The target was an NHLP leader peptide family natural product from Desulfovibrio sp., and the sequence used may represent one domain of it.

Target sequence: MTAELDKSWRRVVAKAWADAAFKERLLDDPEGVLRAEGLVLPAGRTARVIEAGPDEALFVLPPQPAAHGGPAAEEERISPIMI

The binder was an antibody Fv, made of the variable domains of a heavy chain (HC) and a light chain (LC).

Starting design: VH: QVQLVQSGAEVKKPGSSVKVSCKASGGTLYDHKVGWVRQAPGQGLEWVGSVVPIRFIINYARKFQGRVTITADKSSNIAYMELTSLRFEDTAVYYCARDNIDLSDDPLGLFSHIFDVWGQGTTVTVSS VL: QSALTQPPSASGSPGQSVTISCTGTYNDFGPFLIISWYQQHAGKVPKLMIFEGDDLASGVPDRFSGSKSGNTASLTVSGLQAEDEADYYCSSSSFFKQTLVFGGGTKLTVL

Backbone model:
């Protein structure tokens, strides 16, 4: 994750923890809210934001590589923790 | 330009208490985090604790929990740090500092400790 | 939060570059640690130089730069000048604990 992406994301988290209405909008329309906050997704990517419970560990299963002729995905750094 | 002016040097006996003041001028403390940092002679910087006056949030370093009280007074624009049960090792310069984030604009200030404005320091000497 | 480890000293000649490291040992969430750097001349108050890992504080020349990789943050001073001789402290602020920890400090000598 780039330093600028880290900074943008922690500001979004700070807002969500400080403002319940903002948090609800973020969970409902993550792509719209993230774009408004300056987080630009790569072309063709969608976004999900998941709020972890206080005693919850979240594991992200990466997409299965395509079997034939699909785009070869270079390994992208995925943040394993969202709390 | 915001300035922080602290109360004068103190000489205290072991077991006593000290209360250091930090007055802001040219800006407010109310909507910024205010932190307290000390430095023993020849030693490094050590965080004591912080207050977020607008939210009434106070955090102390574990080492000082139970002996320190940090407060802020909105009307006078003064923050205070009181340290009790003083020991010889509490001899240090005590600084107040203000976080650069205005909490009315950016909630990141609730979680950051980015101290851009510092008081001149208050020397507290604990000796018998 | 764990203690932050800095080398006790660093040195360089005028015009050279010096890098000071700051290493933590925590399993914290990387984006949720805010790293800052402070300069302190002898007998003076600390001055904020770098915040959020790599942002320059107001009035700080751009020959100061910061970076972070894994559990290590770095302060680099290029074009070293006599006035850069000072103690340098890193700090780490934790979102989850709402605490601050300083490194032990590095005395930078300009030869």
């Amino acid at each position: 994750m780039t330093a600028e992406l880290d900074k943008s994301w922690r500001r979004v988290v700070a807002k969500a923890w400080a403002d319940a209405a903002f948090k609800e909008r973020l969970l409902d329309d993550p792509e719209g809210v993230l774009r408004a906050e300056g987080l630009v997704l790569p072309a063709g990517r969608t976004a999900r934001v998941i709020e972890a419970g206080p005693d919850e560990a979240l594991f992200v299963l990466p997409p299965q590589p395509a079997a034939h002729g699909g785009p070869a995905a270079e390994e992208e750094r995925i943040s394993p923790i969202m709390i | 330009q915001v300035q922080l002016v602290q109360s004068g040097a103190e000489v205290k006996k072991p077991g006593s208490s000290v209360k250091v003041s930090c007055k802001a001028s040219g800006g407010t403390l109310y909507d910024h985090k205010v932190g307290w940092v000390r430095q023993a002679p020849g030693q490094g910087l050590e965080w004591v604790g912080s207050v977020v006056p607008i939210r009434f949030i106070i955090n102390y370093a574990r080492k000082f929990q139970g002996r320190v009280t940090i407060t802020a007074d909105k009307s006078s624009n003064i923050a205070y740090m009181e340290l009790t049960s003083l020991r010889f090792e509490d001899t240090a310069v005590y600084y107040c500092a203000r976080d650069n984030i205005d909490l009315s604009d950016d909630p990141l200030g609730l979680f950051s400790h980015i101290f851009d404005v510092w008081g001149q320091g208050t020397t507290v000497t604990v000796s018998s | 939060q764990s203690a932050l480890t800095q080398p006790p000293s660093a040195s360089g000649s005028p015009g050279q570059s010096v890098t000071i490291s700051c290493t933590g040992t925590y399993n914290d969430f990387g984006p949720f640690l805010i790293i800052s750097w402070y300069q302190q001349h002898a007998g003076k108050v600390p001055k904020l130089m770098i915040f959020e890992g790599d942002d320059l504080a107001s009035g700080v020349p751009d020959r100061f730069s910061g970076s972070k990789s894994g559990n290590t943050a770095s302060l680099t001073v290029s074009g070293l000048q006599a006035e850069d001789e000072a103690d340098y402290y890193c700090s780490s602020s934790s979102f989850f604990k709402q605490t601050l920890v300083f490194g032990g400090g590095t005395k930078l000598t300009v030869l």

The site lay along a helical stretch near the target's N-terminus. It presented a basic patch (Lys7, Arg10, Arg11) flanked by acidic Glu4 and Asp6, and a hydrophobic surface (Val13, Ala14, Trp17) adjoining Ile83 of the C-terminal loop. Residues are numbered sequentially along each chain, not by an antibody scheme, and those without an HC or LC label belong to the target.

All structures and binding outcomes described here were predicted by computer, not measured. Each variant was compared with the reference, the best design up to that point.

## Variant 1: HC Phe111

The first mutation was HC phenylalanine 111 to tyrosine, in CDR-H3, where the ring had rested against Ala14 and Trp17. Its predicted effect was to reduce binding.

No reliable pose emerged. Tyrosine adds a hydroxyl that is costly to bury without a partner, and this may have suited the starting interface poorly. The starting design remained the reference.

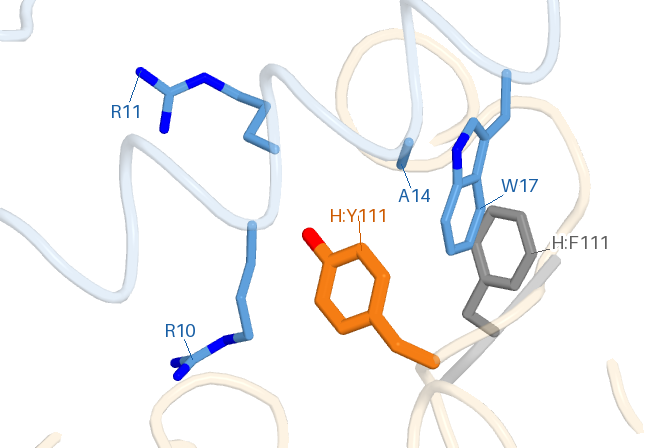
HC phenylalanine 111 (old side chain, gray) to tyrosine (new, orange), with target Arg10, Arg11, Ala14 and Trp17 in blue. Dashes in these pictures mark polar contacts in a single prediction; the discussion ignores those that don't recur across predictions.

## Variant 2: LC Phe32 and Phe96

This variant combined LC phenylalanine 32 to leucine with LC phenylalanine 96 to proline. The former ring, in CDR-L1, had touched Arg10 and Val13, and the latter, in CDR-L3, Trp17 and Ile83. Next to the reference, the variant was predicted to bind worse.

It could not be placed confidently on the target and was dropped. Proline may have removed useful packing or distorted CDR-L3, but the effects of the mutations could not be separated.

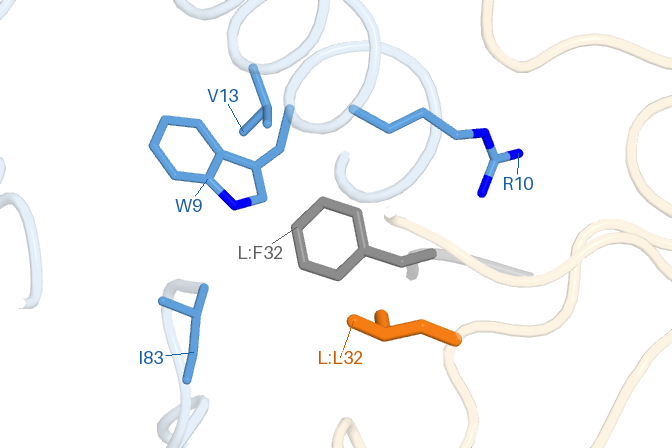
LC phenylalanine 32 to leucine, laid onto the earlier design's pose, with target Trp9, Arg10, Val13 and Ile83.

## Variant 3: LC Pro31

The next mutation was LC proline 31 to lysine. The proline had packed against Asp6 while its backbone formed a hydrogen bond with Arg10. With lysine in place, predicted binding fell sharply.

The binding geometry became uncertain. Lysine could in principle have paired with Asp6, but it probably loosened a loop that proline had held in shape and brought positive charge near Arg10. Proline was retained.

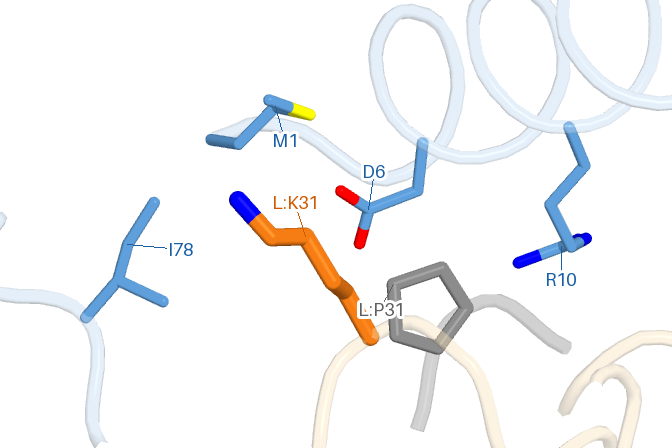
LC proline 31 to lysine, with target Met1, Asp6, Arg10 and Ile78.

## Variant 4: HC Asp106

Here the mutation was HC aspartate 106 to leucine, at a CDR-H3 position that had formed a salt bridge with Arg11. With this substitution, affinity was expected to decrease.

No dependable complex was obtained, and the reference stood. Leucine is roughly the size of aspartate but uncharged, so it presumably left Arg11 without this partner.

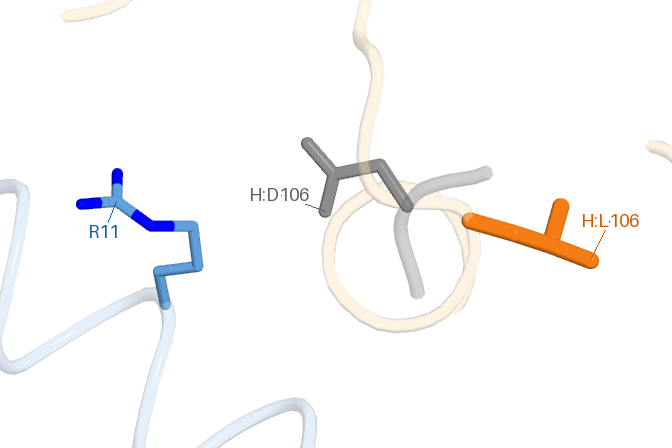
HC aspartate 106 to leucine, with target Arg11.

## Variant 5: HC Asp106 and LC Asp54

This variant paired HC aspartate 106 to glutamate with LC aspartate 54 to glutamate. The HC residue had bridged to Arg11; the LC residue, in CDR-L2, had bridged to Lys7 while lying near the like charge of Glu4. The pair's predicted effect was to reduce binding greatly.

The pose was unresolved and the variant was set aside. Both charges were preserved, so the extra methylene at either or both positions may have misplaced a carboxylate. Conserving charge need not conserve a salt bridge.

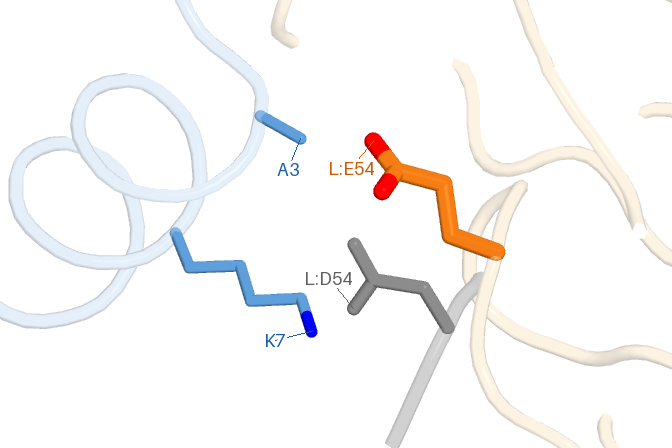
LC aspartate 54 to glutamate, with target Ala3 and Lys7.

## Variant 6: HC Asp106

The mutation HC aspartate 106 to arginine altered the same partner of Arg11. Compared with the reference, this variant bound far worse in the prediction.

It gave no trustworthy pose. Reversing the charge probably turned attraction into repulsion, consistent with a larger loss than neutral leucine had caused. Aspartate stayed.

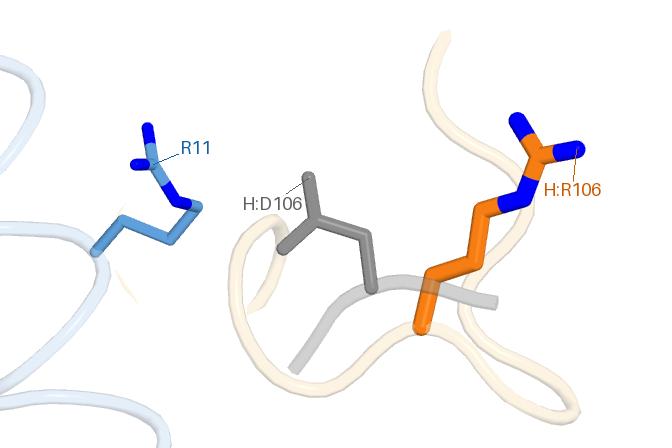
HC aspartate 106 to arginine, with target Arg11.

## Variant 7: LC Phe95

In CDR-L3, the mutation was LC phenylalanine 95 to methionine. The ring had lain against Arg10 and Trp17. With methionine in place, predicted binding rose.

Methionine kept those contacts, and LC Phe32 gained packing against Trp9. A slimmer, flexible hydrophobic side chain may have fitted more easily between the bulky target residues, letting CDR-L1 settle closer. This variant became the reference.

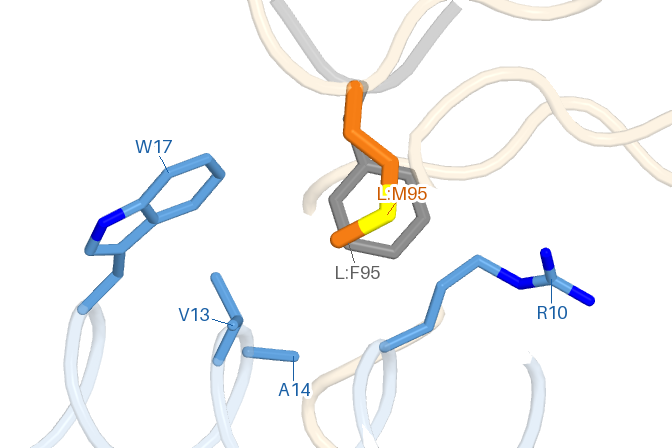
LC phenylalanine 95 to methionine, with target Arg10, Val13, Ala14 and Trp17.

## Variant 8: LC Met95

The mutation LC methionine 95 to tryptophan replaced the side chain now touching Arg10 and Trp17. After this change, affinity was expected to decrease steeply.

No convincing pose was found, and methionine was kept. The predicted order of preference, methionine over phenylalanine over tryptophan, suggested a space too confined for large, rigid rings.

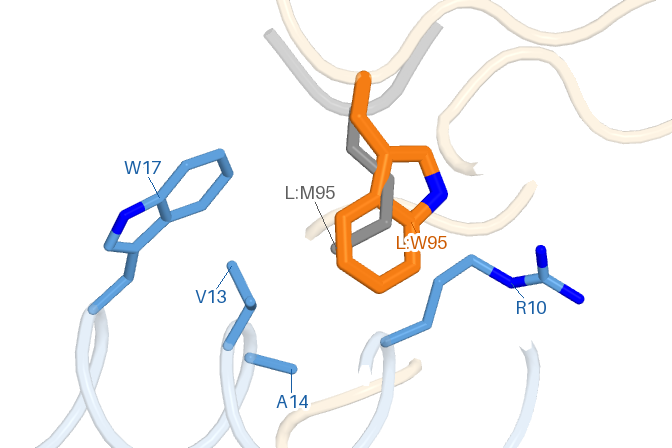
LC methionine 95 to tryptophan, with target Arg10, Val13, Ala14 and Trp17.

## Variant 9: HC Phe111

The mutation HC phenylalanine 111 to asparagine exchanged the ring lying on Ala14 and Trp17 for a small amide. What it did in the prediction was weaken binding severely.

Asparagine instead packed against Arg10 and hydrogen-bonded to its backbone. HC Leu110 took up contact with Trp17 and LC Met95 with Val13, while LC Glu52 lost its salt bridge to Arg11. The new contacts apparently could not repay the loss of aromatic packing and that ion pair, and the reference was unchanged.

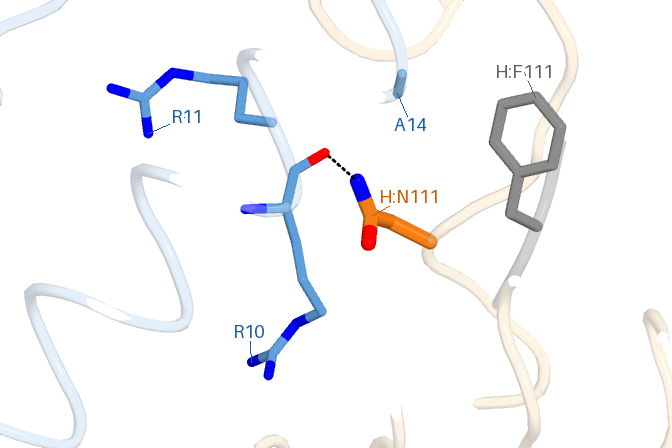
HC phenylalanine 111 to asparagine, with the old binder laid onto the new pose beside target Arg10, Arg11 and Ala14.

## Variant 10: HC Gly109 and LC Gly53

This variant joined HC glycine 109 to serine, in CDR-H3, with LC glycine 53 to aspartate, in CDR-L2. Neither glycine had made steady contact with the target. Next to the reference, the variant was predicted to bind better.

LC Asp53 formed a salt bridge with Arg10, and LC Glu52 gained a backbone hydrogen bond to Lys7. HC Ser109 made no lasting contact. Extra negative charge facing the basic patch was a plausible explanation, although an indirect contribution from serine could not be excluded. Both mutations entered the reference.

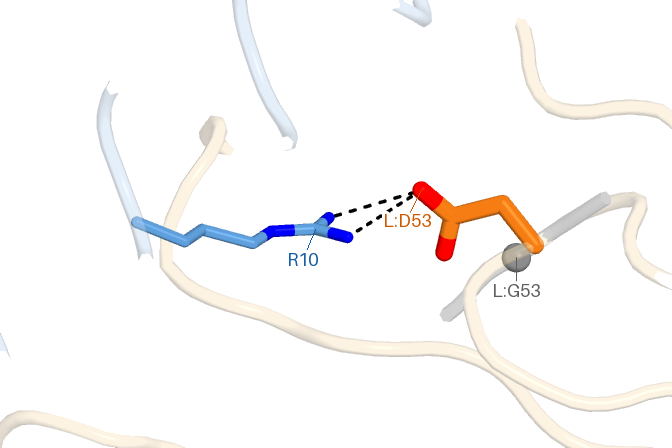
LC glycine 53 to aspartate, with target Arg10.

## Variant 11: LC Phe32

Next, LC phenylalanine 32 to leucine was made alone. In the current reference, the ring had contacted Trp9 and Val13. With leucine in place, modelled binding rose.

Leucine packed against Arg10 and Val13, and LC Pro31 gained contact with Trp9. The smaller side chain may have let the loop fit more closely, outweighing the loss of the LC Glu52 backbone bond to Lys7 and the approach of LC Asp53 to the like-charged Asp6. This variant became the reference. It also cast suspicion on the proline in variant 2, though the background had since changed.

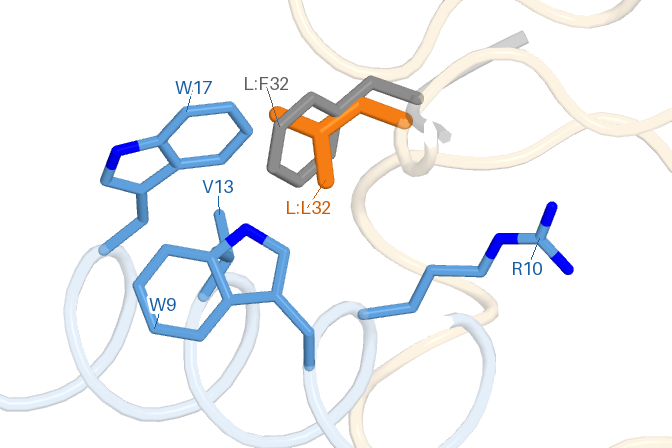
LC phenylalanine 32 to leucine, with target Trp9, Arg10, Val13 and Trp17.

## Variant 12: LC Leu33

The mutation LC leucine 33 to asparagine concerned a residue whose backbone had hydrogen-bonded to Arg10. With this substitution, affinity was expected to stay about the same.

The hydrogen bond persisted, as suited an interaction that did not use the side chain. LC Pro31 lost its packing against Asp6 and Trp9, at little apparent cost. The mutation was not adopted.

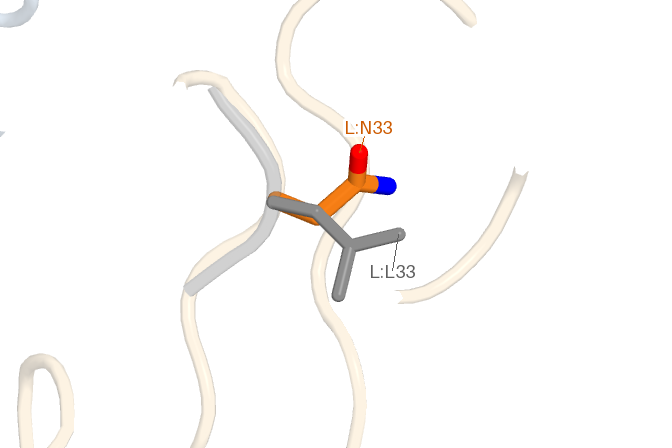
LC leucine 33 to asparagine, with no target residue near enough to be drawn.

## Variant 13: HC Val52 and Ile54

This variant combined HC valine 52 to isoleucine with HC isoleucine 54 to serine. Neither CDR-H2 residue had touched the target consistently. Together, the mutations left predicted binding essentially as it was.

The replacements also made no steady contact, which probably explained the tolerance, although HC Asp106 lost its packing against Arg11. Neither was carried forward.

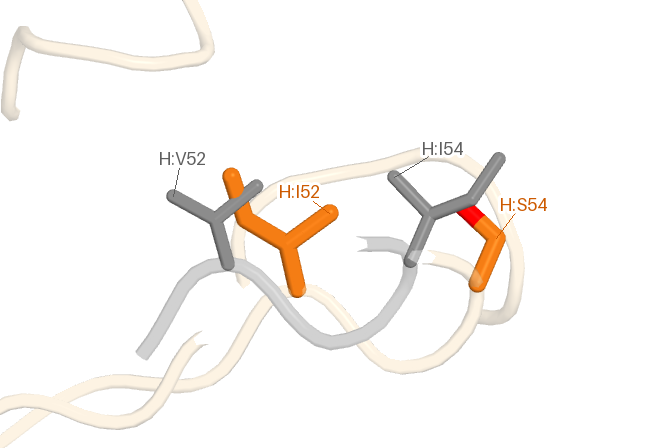
HC valine 52 to isoleucine and HC isoleucine 54 to serine, with no target residue within drawing range.

## Variant 14: HC Phe111

The mutation HC phenylalanine 111 to tyrosine was repeated in the current reference, where the ring still lay on Ala14 and Trp17. The variant was predicted to bind about as well as the reference.

Tyrosine preserved that packing, while HC Asp106 lost packing against Arg11 and LC Asp54 drew near Glu4. The contacts did not explain the difference from variant 1; perhaps the revised interface accommodated the hydroxyl more readily. Phenylalanine was retained.

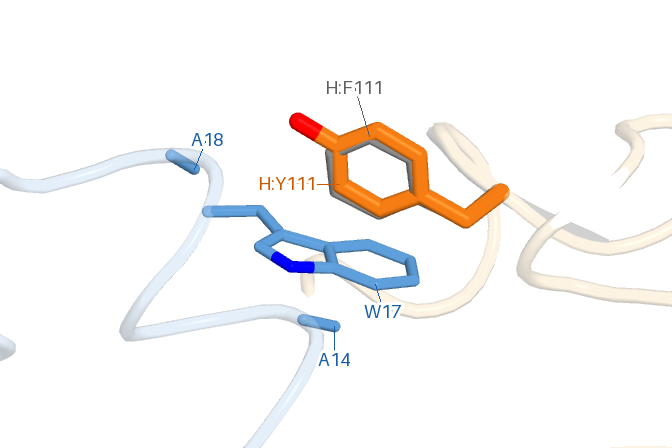
HC phenylalanine 111 to tyrosine, with target Ala14, Trp17 and Ala18.

## Variant 15: HC Phe111 and LC Leu33

Here HC phenylalanine 111 to tyrosine accompanied LC leucine 33 to asparagine. The ring had covered Ala14 and Trp17, and the leucine backbone had bonded to Arg10. With both mutations in place, predicted binding stayed roughly level.

Those interactions survived. As in the separate variants, LC Asp54 approached Glu4 and LC Pro31 lost packing against Asp6 and Trp9. The mutations appeared to act independently, and the reference stood.

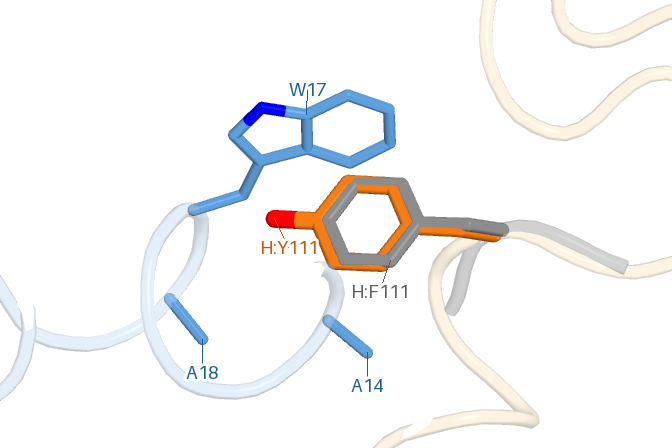
HC phenylalanine 111 to tyrosine, with target Ala14, Trp17 and Ala18.

## The final design

The best design was variant 11, carrying HC glycine 109 to serine, LC phenylalanine 32 to leucine, LC glycine 53 to aspartate and LC phenylalanine 95 to methionine. It was predicted to bind far better than the starting design, with moderate confidence in the interface.

Final design: VH: QVQLVQSGAEVKKPGSSVKVSCKASGGTLYDHKVGWVRQAPGQGLEWVGSVVPIRFIINYARKFQGRVTITADKSSNIAYMELTSLRFEDTAVYYCARDNIDLSDDPLSLFSHIFDVWGQGTTVTVSS VL: QSALTQPPSASGSPGQSVTISCTGTYNDFGPLLIISWYQQHAGKVPKLMIFEDDDLASGVPDRFSGSKSGNTASLTVSGLQAEDEADYYCSSSSMFKQTLVFGGGTKLTVL

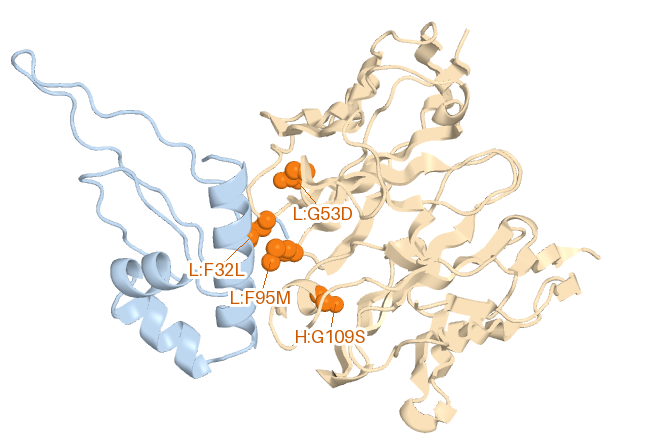
The final complex, with the target pale blue, the binder pale orange and side chains that differ from the start as orange spheres.

## What the predictions favored

The predictions favored carboxylates facing the basic patch: HC Asp106 at Arg11, LC Glu52 at Arg10 and Arg11, LC Asp53 at Arg10, and LC Asp54 and Asp55 at Lys7. Nearby Glu4 and Asp6 probably limited where more negative charge could go. LC Pro31 and the backbone of LC residue 33 also engaged Arg10.

On the hydrophobic surface, they favored an aromatic ring at HC 111 against Ala14 and Trp17, and smaller nonaromatic side chains at LC 32 and LC 95, namely leucine and methionine. HC Pro107 on Ala14 and Lys15, and LC Phe96 on Trp17, Met82 and Ile83, extended the packing.

They argued against removing or reversing the charge at HC 106, lengthening that aspartate together with LC Asp54, and placing lysine at LC 31, tryptophan at LC 95, asparagine at HC 111 or, less certainly, proline at LC 96.